Nanobody design against a streptococcal lanthionine synthetase C-like protein

The target was a lanthionine synthetase C-like protein from Streptococcus, possibly a single domain of it. The site was a largely helical surface with adjoining loops, where aromatic side chains lay among charged ones. All structures and binding outcomes here were predicted computationally, not measured.

Target sequence: MTILLKLSSTIVYGEIYHYFLQRDTAKESILDYSFAHGYCEIAYALFAYSKVLEPSMFYNDLHTFHAELKKLLEKVTSNTENLGNLQLSWCEGISGIILYLCMYDCDGNKDIISKYQEFVFNHHLKMMTGYCHGITSLLQTTVYNQNKLLMKKIQQVILACSERDDHGLLMFQGDSGKADLFDFGIGSMGVYWCLLNNKFPFDVQT

Starting nanobody, numbered sequentially along the chain: DVQLQASGGGSVQAGGSLRLSCVASQNLKIFGSMGWYRQVPGSQRERVALISFDSPEYAGSVEGRFTISRDNAKNSIYLQMNNLKPEDSAVYYCRAQAFREYWGQGTQVTVSS

Modelled complex:
């Protein structure tokens, strides 16, 4: 059967899009909207990378989704007593949503991006250092809007958390509290990538 | 594929008016923001006006004189430029963004004193 094989990518994107359409903001949290575990990743994949979806067919859904993100950001930041590392992070929280908005349309979202960059930074003592669960992904967002003052402040925080290994190499603490990991997500490679002022490595805009 | 076509430039005396148009090959609702940028030879492009769905923003140098608008039925955005000054002379480019950045080819505006 060749027709089923020829439609497989269309079927997969159709299922992912159907899942995207079924979202319910009244019952869902910032984790459900997050970049690594939720709708921001799905929206990014559907609209930034897909050649199967015709954007003109689905444009109202994207506008509605962005309004939902903005309301969710306001909701999550309105009470800071239960705000923790994950709600601030790239993978499950605000920093990932900021990065999403930067990639989508940094100029059109400049006020919101700056506002929540400042919010996350004001809570940096609750965050780890690495890319995924720490402040490093917030540093990356400052490259998009050229927020040089915040960039410098974040760089100072990151460097204050550095230490040198047995060979004198500058390393940064990962999720374990040790500066012995070198991977992108929770180790030093992601920190170095962002200290070099690089954008998200899978950004469709080069 | 998304294409933008800018038009409406020309020569005008100081104090005059021009209206620029930018026609997109796709429904405007696929974009986050659209706007107008201008460039004088030897300089970087500068943002003149931006419209995010229905919220306009302007550079300080043109605020009160320029008005950006959109017409979804015609897949177009416009820049109404009033009380033009010689320093407004530039090539004007329309831009749209939704993950990817799209630019028009530009239209020349020349304001003589």
């Amino acid at each position: 059967m060749t027709i089923l094989l020829k439609l497989s990518s269309t079927i997969v994107y159709g299922e992912i899009y159907h899942y995207f359409l079924q979202r319910d903001t009244a019952k869902e949290s910032i984790l459900d909207y997050s970049f690594a575990h939720g709708y921001c990743e799905i929206a990014y994949a559907l609209f930034a990378y897909s050649k199967v979806l015709e954007p003109s067919m689905f444009y109202n859904d994207l506008h509605t989704f962005h309004a939902e993100l903005k309301k969710l950001l306001e909701k999550v930041t309105s009470n800071t007593e239960n705000l923790g590392n994950l709600q601030l992070s790239w993978c499950e929280g605000i920093s990932g949503i900021i990065l999403y908005l930067c990639m989508y349309d940094c100029d059109g979202n400049k006020d919101i991006i700056s506002k929540y960059q400042e919010f996350v930074f004001n809570h940096h003592l609750k965050m780890m250092t690495g890319y995924c669960h720490g402040i490093t992904s917030l540093l990356q967002t400052t490259v998009y809007n050229q927020n040089k003052l915040l960039m410098k402040k974040i760089q100072q925080v990151i460097l204050a958390c550095s230490e040198r290994d047995d060979h004198g190499l500058l390393m940064f603490q990962g999720d374990s509290g040790k500066a012995d990991l070198f991977d992108f997500g929770i180790g030093s490679m992601g920190v170095y990538w962002c200290l070099l002022n690089n954008k998200f490595p899978f950004d469709v805009q080069t | 594929d998304v294409q933008l076509q800018a038009s409406g430039g020309g020569s005008v005396q100081a104090g005059g008016s021009l209206r620029l148009s930018c026609v997109a090959s796709q429904n405007l609702k696929i974009f986050g923001s659209m706007g107008w940028y201008r460039q004088v030879p030897g300089s970087q492009r500068e943002r003149v006006a931006l419209i995010s769905f229905d919220s306009p923003e302007y550079a300080g140098s043109v605020e009160g004189r320029f008005t950006i608008s959109r017409d979804n039925a015609k897949n177009s955005i416009y820049l109404q430029m009033n009380n033009l000054k010689p320093e407004d002379s530039a090539v004007y480019y329309c831009r749209a963004q939704a993950f990817r950045e799209y630019w028009g080819q530009g239209t020349q505006v020349t304001v003589s004193s």

The first variant, F99W with E101N, scored far below the starting design, which served as the parent. In the binder's CDR3, Phe99 had packed against target Tyr44, Phe47, Ala48, Tyr100, Met103 and Tyr104, while Glu101 made a backbone hydrogen bond to target Gln205. Tryptophan may have been too large for that hydrophobic pocket, but no reliable pose emerged and the mutations could not be separated.

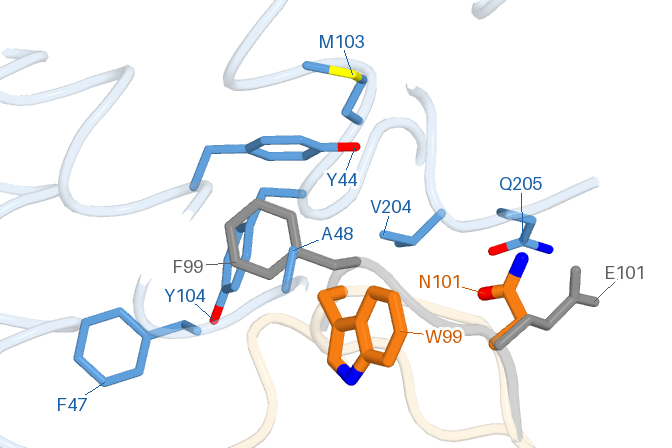
F99W and E101N overlaid on the parent pose near target Phe47, Tyr104 and Gln205, with old side chains gray, new ones orange and target residues blue. Dashes in these pictures mark polar contacts in a single prediction; the text follows the consensus of the predictions, so the two can differ.

S33Y with F99Y was also strongly disfavored by the calculation. Ser33, in the binder's CDR1, had hydrogen-bonded to target Asp105 through both backbone and side chain. One tyrosine added bulk at that close polar contact and the other brought a hydroxyl to the pocket. Either could explain why the complex no longer modelled convincingly.

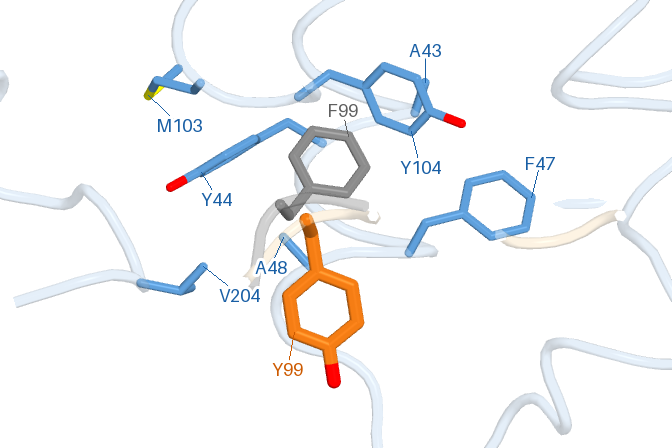
F99Y overlaid on the parent pose among target Tyr44, Phe47, Met103 and Tyr104.

Predicted binding was sharply reduced by F99M with R100Q, and the pose became uncertain. Methionine kept binder position 99 hydrophobic but lacked a flat ring to set against the target's aromatics. Glutamine replaced a CDR3 arginine that had rested on target Val204. Losing the ring seemed the likelier cause.

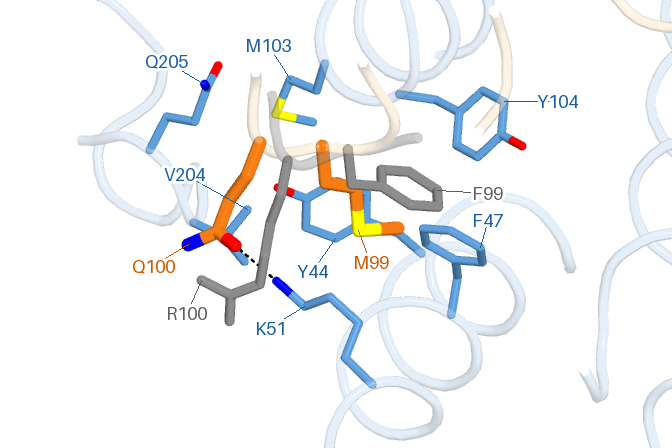
F99M and R100Q beside target Phe47, Lys51, Tyr104 and Val204.

S33R with E101Q scored far below the parent, with no dependable pose despite keeping binder Phe99. Arginine might have paired with target Asp105, but was perhaps too long to replace serine's short-range hydrogen bond. Binder Glu101 had bonded to target Gln205 through the backbone, which made its replacement look milder.

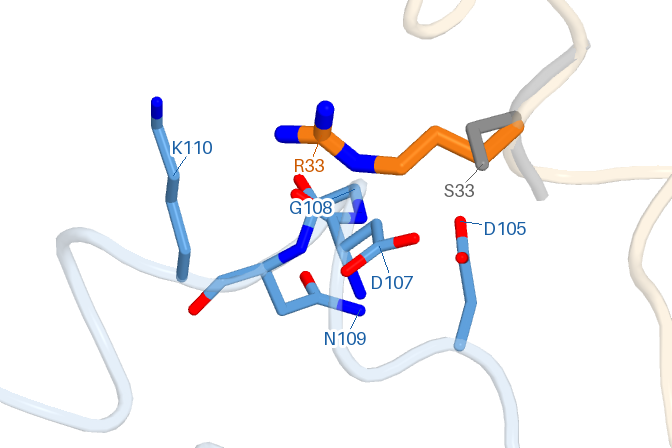
S33R overlaid on the parent pose near target Asp105, Asp107 and Lys110.

Combining L50N, F99V and R100S greatly reduced predicted binding and left the binder's placement unresolved. Leu50, in the binder's CDR2, had packed against target Asp107, and binder Arg100 against target Val204. Their polar replacements offered less packing surface, and valine was probably too short to fill the space vacated by binder Phe99.

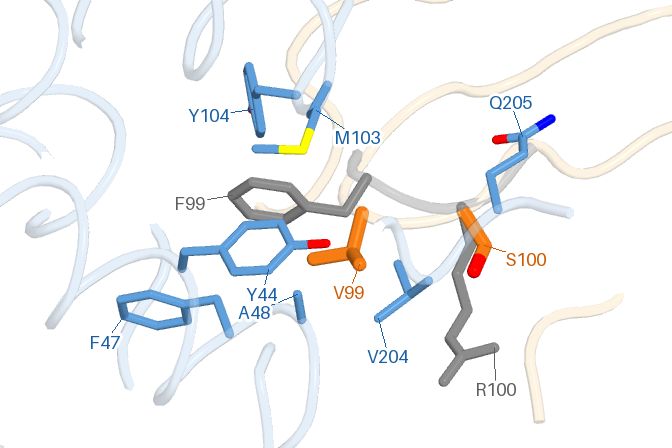
F99V and R100S overlaid on the parent pose near target Phe47, Tyr104 and Val204.

The calculation strongly disfavored R95G with R100Y and found no trustworthy pose. Glycine removed the salt bridge from binder Arg95 to target Asp107 and may have loosened the base of CDR3. Tyrosine put a rigid ring where a flexible chain had met target Val204. Their separate effects were unknown.

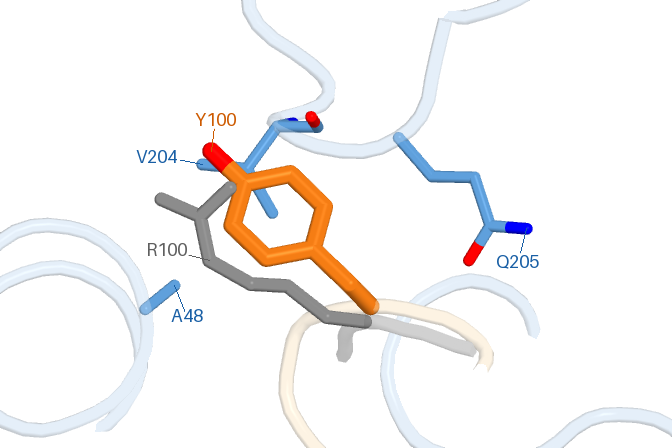
R100Y overlaid on the parent pose beside target Ala48, Val204 and Gln205.

With I30L, L50F and R100E, predicted binding improved. In CDR1, binder Ile30 had lain against target Pro55, Ser56 and Tyr59, whereas Leu30 packed against target Phe47 and made a backbone hydrogen bond to Tyr104. Binder Glu100 formed a salt bridge with target Lys51, a charge pairing unavailable to arginine. Binder Phe50 only grazed target Asp107.

Elsewhere, the backbone of binder Phe31 bonded to target Tyr104 and binder Ala98 reached target Phe47. Binder Tyr37 lost its hydrogen bond to target Asp107, and binder Phe99 its contact with target Ala48. The CDR1 rearrangement and the salt bridge were both plausible sources of the gain. All three mutations were carried forward as the new parent.

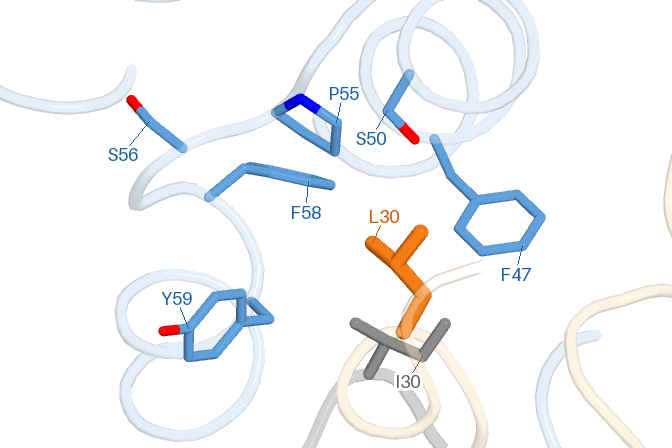
I30L with target Phe47, Pro55, Ser56 and Tyr59.

G32R with R95I scored far below this parent and gave no credible complex. The backbone of binder Gly32 had hydrogen-bonded to target Tyr104, an approach that may have left little room for a side chain. Isoleucine also removed the charge with which binder Arg95 had engaged target Asp107 in the starting design.

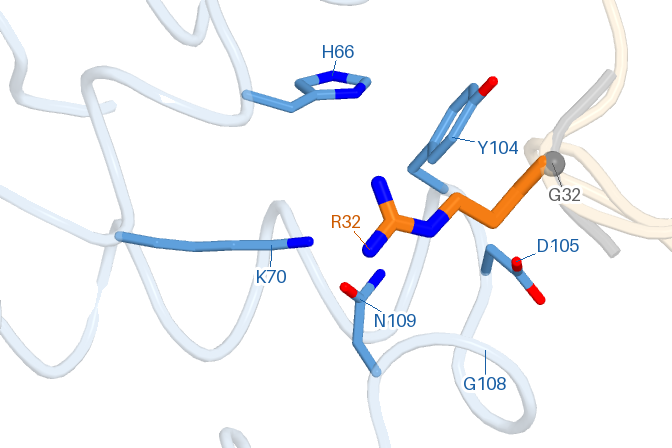
G32R overlaid on the parent pose near target Lys70, Tyr104 and Asp105.

Predicted binding fell steeply with L30R, G32W and A98Y, and no pose could be trusted. Binder Leu30 and Ala98 had both packed against target Phe47, and all three positions had contacted target Tyr104. Larger side chains probably crowded this patch, with arginine also bringing charge to a nonpolar contact.

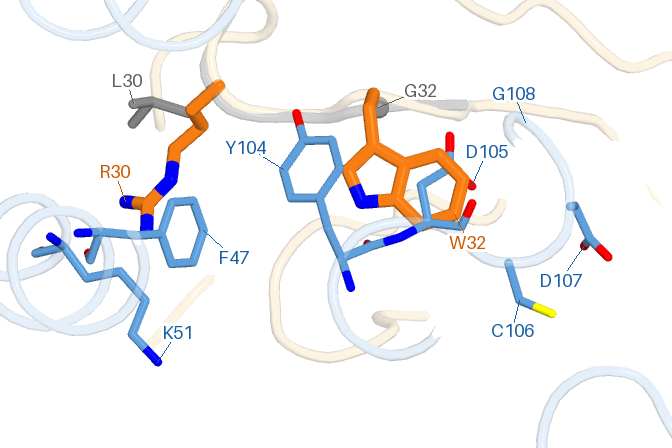
G32W and L30R overlaid on the parent pose near target Phe47, Tyr104 and Asp105.

The variant carrying G32E, F50K and E100D was heavily disfavored, with no well-defined pose. Glutamate added bulk and negative charge at binder position 32, near target Asp105. Lysine replaced a ring that scarcely met target Asp107, and the shorter aspartate may have struggled to reach target Lys51. The result was consistent with a need for glycine at 32 but did not isolate it.

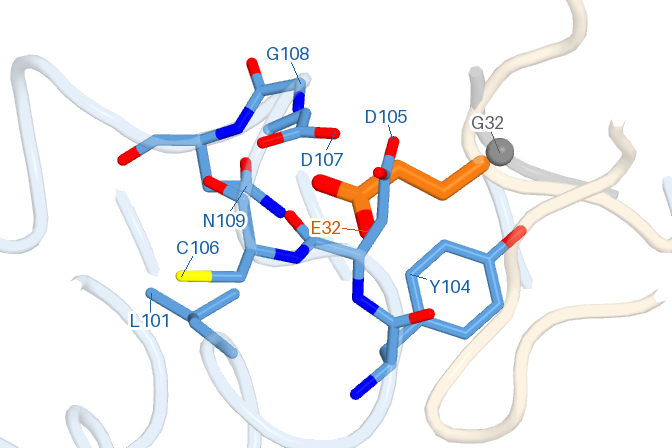
G32E overlaid on the parent pose near target Tyr104, Asp105 and Asp107.

F99Y on its own scored far below the parent. Binder Phe99 had sat among target Tyr44, Phe47, Tyr100, Met103 and Tyr104, with backbone-to-backbone hydrogen bonds to Met103 and Tyr104. One added hydroxyl was enough to leave no reliable pose, suggesting that the pocket lacked either room or a polar partner for it.

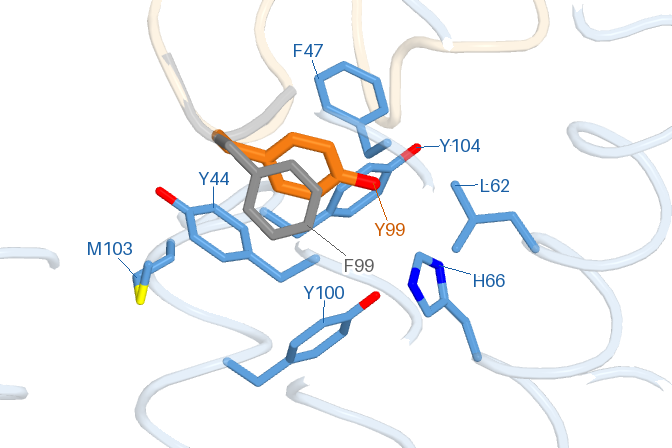
F99Y overlaid on the parent pose among target Tyr44, Phe47, Tyr100, Met103 and Tyr104.

The single mutation F53D was favored by the calculation. In the binder's CDR2, Phe53 had packed against target His63, whereas Asp53 formed a salt bridge with target Lys70. Charge pairing apparently suited this part of the surface better than aromatic packing. This variant became the parent.

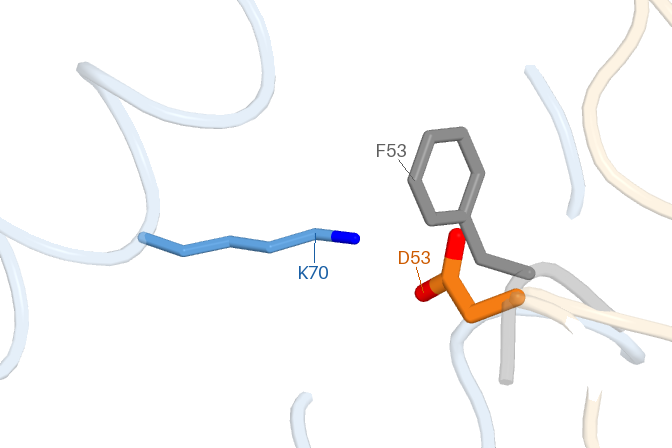
F53D beside target Lys70, with the earlier binder overlaid on the new pose.

K29Y with E100L left predicted binding essentially unchanged, and the parent was kept. In CDR1, binder Lys29 had hydrogen-bonded to target Asn60 and packed against His63. Tyrosine packed against both, while binder Asn27 gained a hydrogen bond to target Asn60. Binder Leu100 gave up the salt bridge but packed against target Phe47, Lys51, Val204 and Gln205, and binder Ala98 lost contact with target Phe47. New packing may have offset the lost charge pair, or the two mutations may have cancelled.

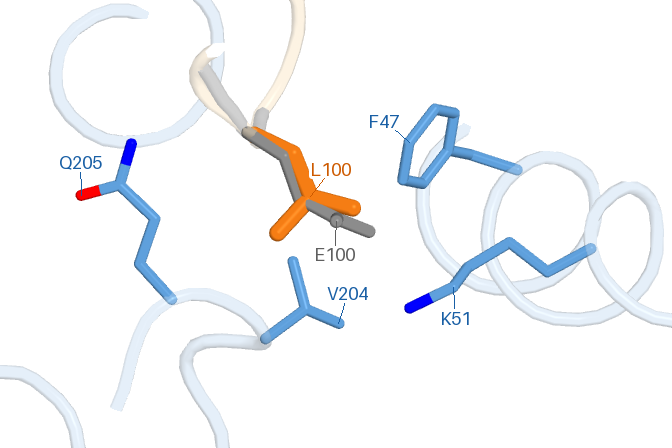
E100L among target Phe47, Lys51, Val204 and Gln205.

K29R scored about level with the parent and was not retained. Binder Arg29 kept the hydrogen bond to target Asn60 and packed against Tyr59 and Asn60 instead of His63. The position seemed able to trade one set of surface contacts for another.

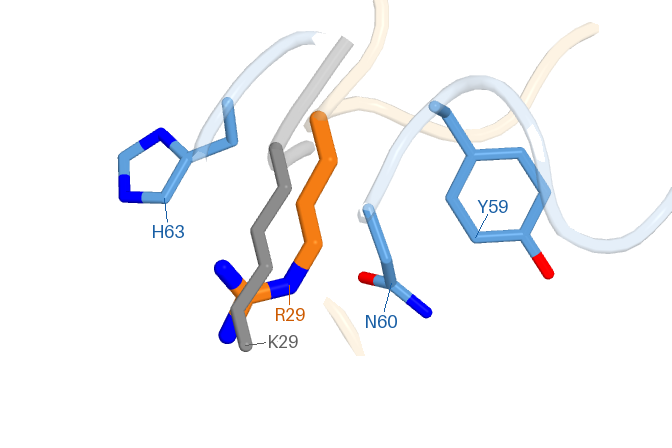
K29R beside target Tyr59, Asn60 and His63.

Together, Q26K, A98R and F99L caused a large drop in predicted binding, leaving the pose undetermined. Gln26, in the binder's CDR1, had made no consistent target contact. Arginine put a long, charged chain where binder Ala98 had fitted against target Phe47 and Tyr104, and leucine took the ring out of the pocket. The CDR3 mutations were the more probable causes.

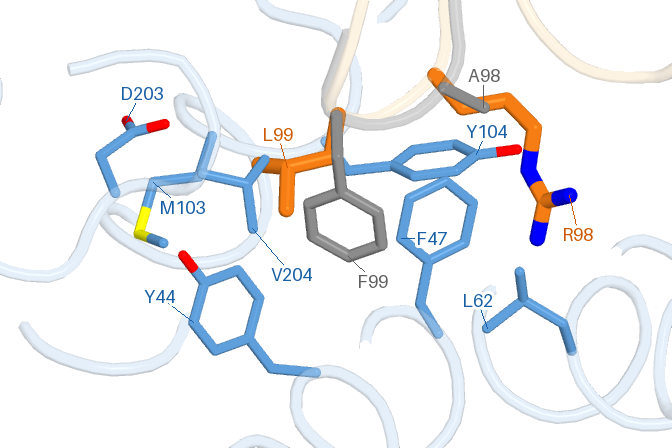
F99L and A98R overlaid on the parent pose near target Tyr44, Phe47 and Tyr104.

F31L with Y102F scored above the parent and replaced it. Binder Leu31 kept the backbone hydrogen bond to target Tyr104 and added one to His63. In CDR3, binder Tyr102 had only brushed target Phe47, whereas Phe102, without the hydroxyl, packed against it.

Binder Asp1 and Gln26 also gained hydrogen bonds to the backbones of target Lys51 and Ser50, respectively. Binder Lys29 lost its bond to target Asn60 and packed against Asp61, while binder Leu30 lost a contact with target Tyr59. The gain may have reflected a resettling of CDR1 as well as closer ring packing, and neither mutation could be credited alone.

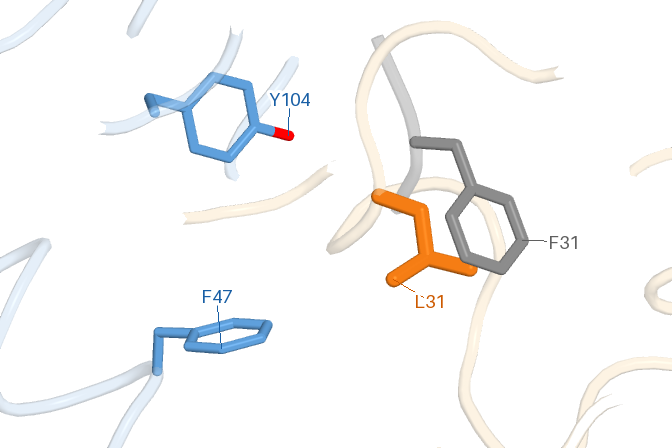
F31L with target Phe47 and Tyr104.

E100F was strongly disfavored, so the parent stood. Binder Glu100 had formed a salt bridge with target Lys51, packed against Gln205 and hydrogen-bonded to Thr206. Phenylalanine only packed, against target Phe47, Lys51 and Val204. The new contacts of binder Asp1, Gln26 and Lys29 vanished, and binder Gln26 and Leu30 lay against target Tyr59. Because leucine had been tolerated in an earlier parent, lost charge was probably not the whole explanation, and the rigid ring may have shifted the binder.

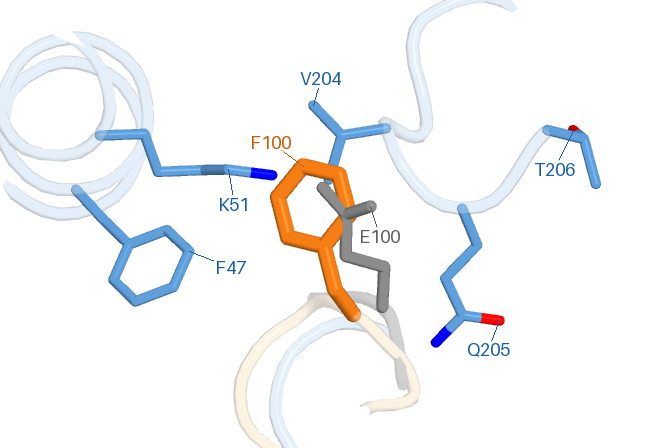
E100F among target Phe47, Lys51, Val204, Gln205 and Thr206.

The best design carried I30L, F31L, L50F, F53D, R100E and Y102F. It scored far above the start, and its interface was modelled with confidence.

Final sequence: DVQLQASGGGSVQAGGSLRLSCVASQNLKLLGSMGWYRQVPGSQRERVAFISDDSPEYAGSVEGRFTISRDNAKNSIYLQMNNLKPEDSAVYYCRAQAFEEFWGQGTQVTVSS

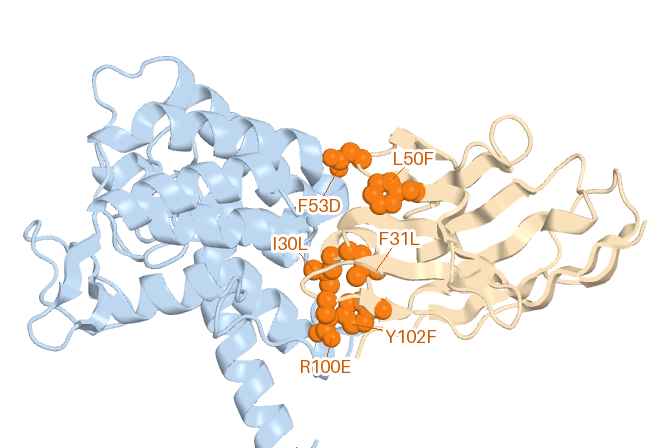
The final complex, with the target pale blue, the binder pale orange and side chains that differ from the start as orange spheres.

Overall, the predictions favored a binder with phenylalanine at position 99, seated among target Tyr44, Phe47, Tyr100, Met103 and Tyr104. Every variant replacing it scored far lower, although only tyrosine was tested alone. Around it they favored small residues, binder Gly32, Ser33 and Ala98, close to target Tyr104 and Asp105. The best design also had leucines at binder positions 30 and 31, whose backbones bonded to target Tyr104, and binder Phe102 against target Phe47.

Around that core, the predictions favored complementary charges: binder Asp53 with target Lys70, binder Glu100 with target Lys51, and the retained pairs of binder Arg47 with target Asp107 and binder Glu57 with target Lys110. Binder position 29 appeared permissive. The changes to avoid were replacing Phe99 or placing an aromatic ring at binder position 100 and, on evidence from combined mutations only, enlarging positions 32, 33 or 98 or removing Arg95.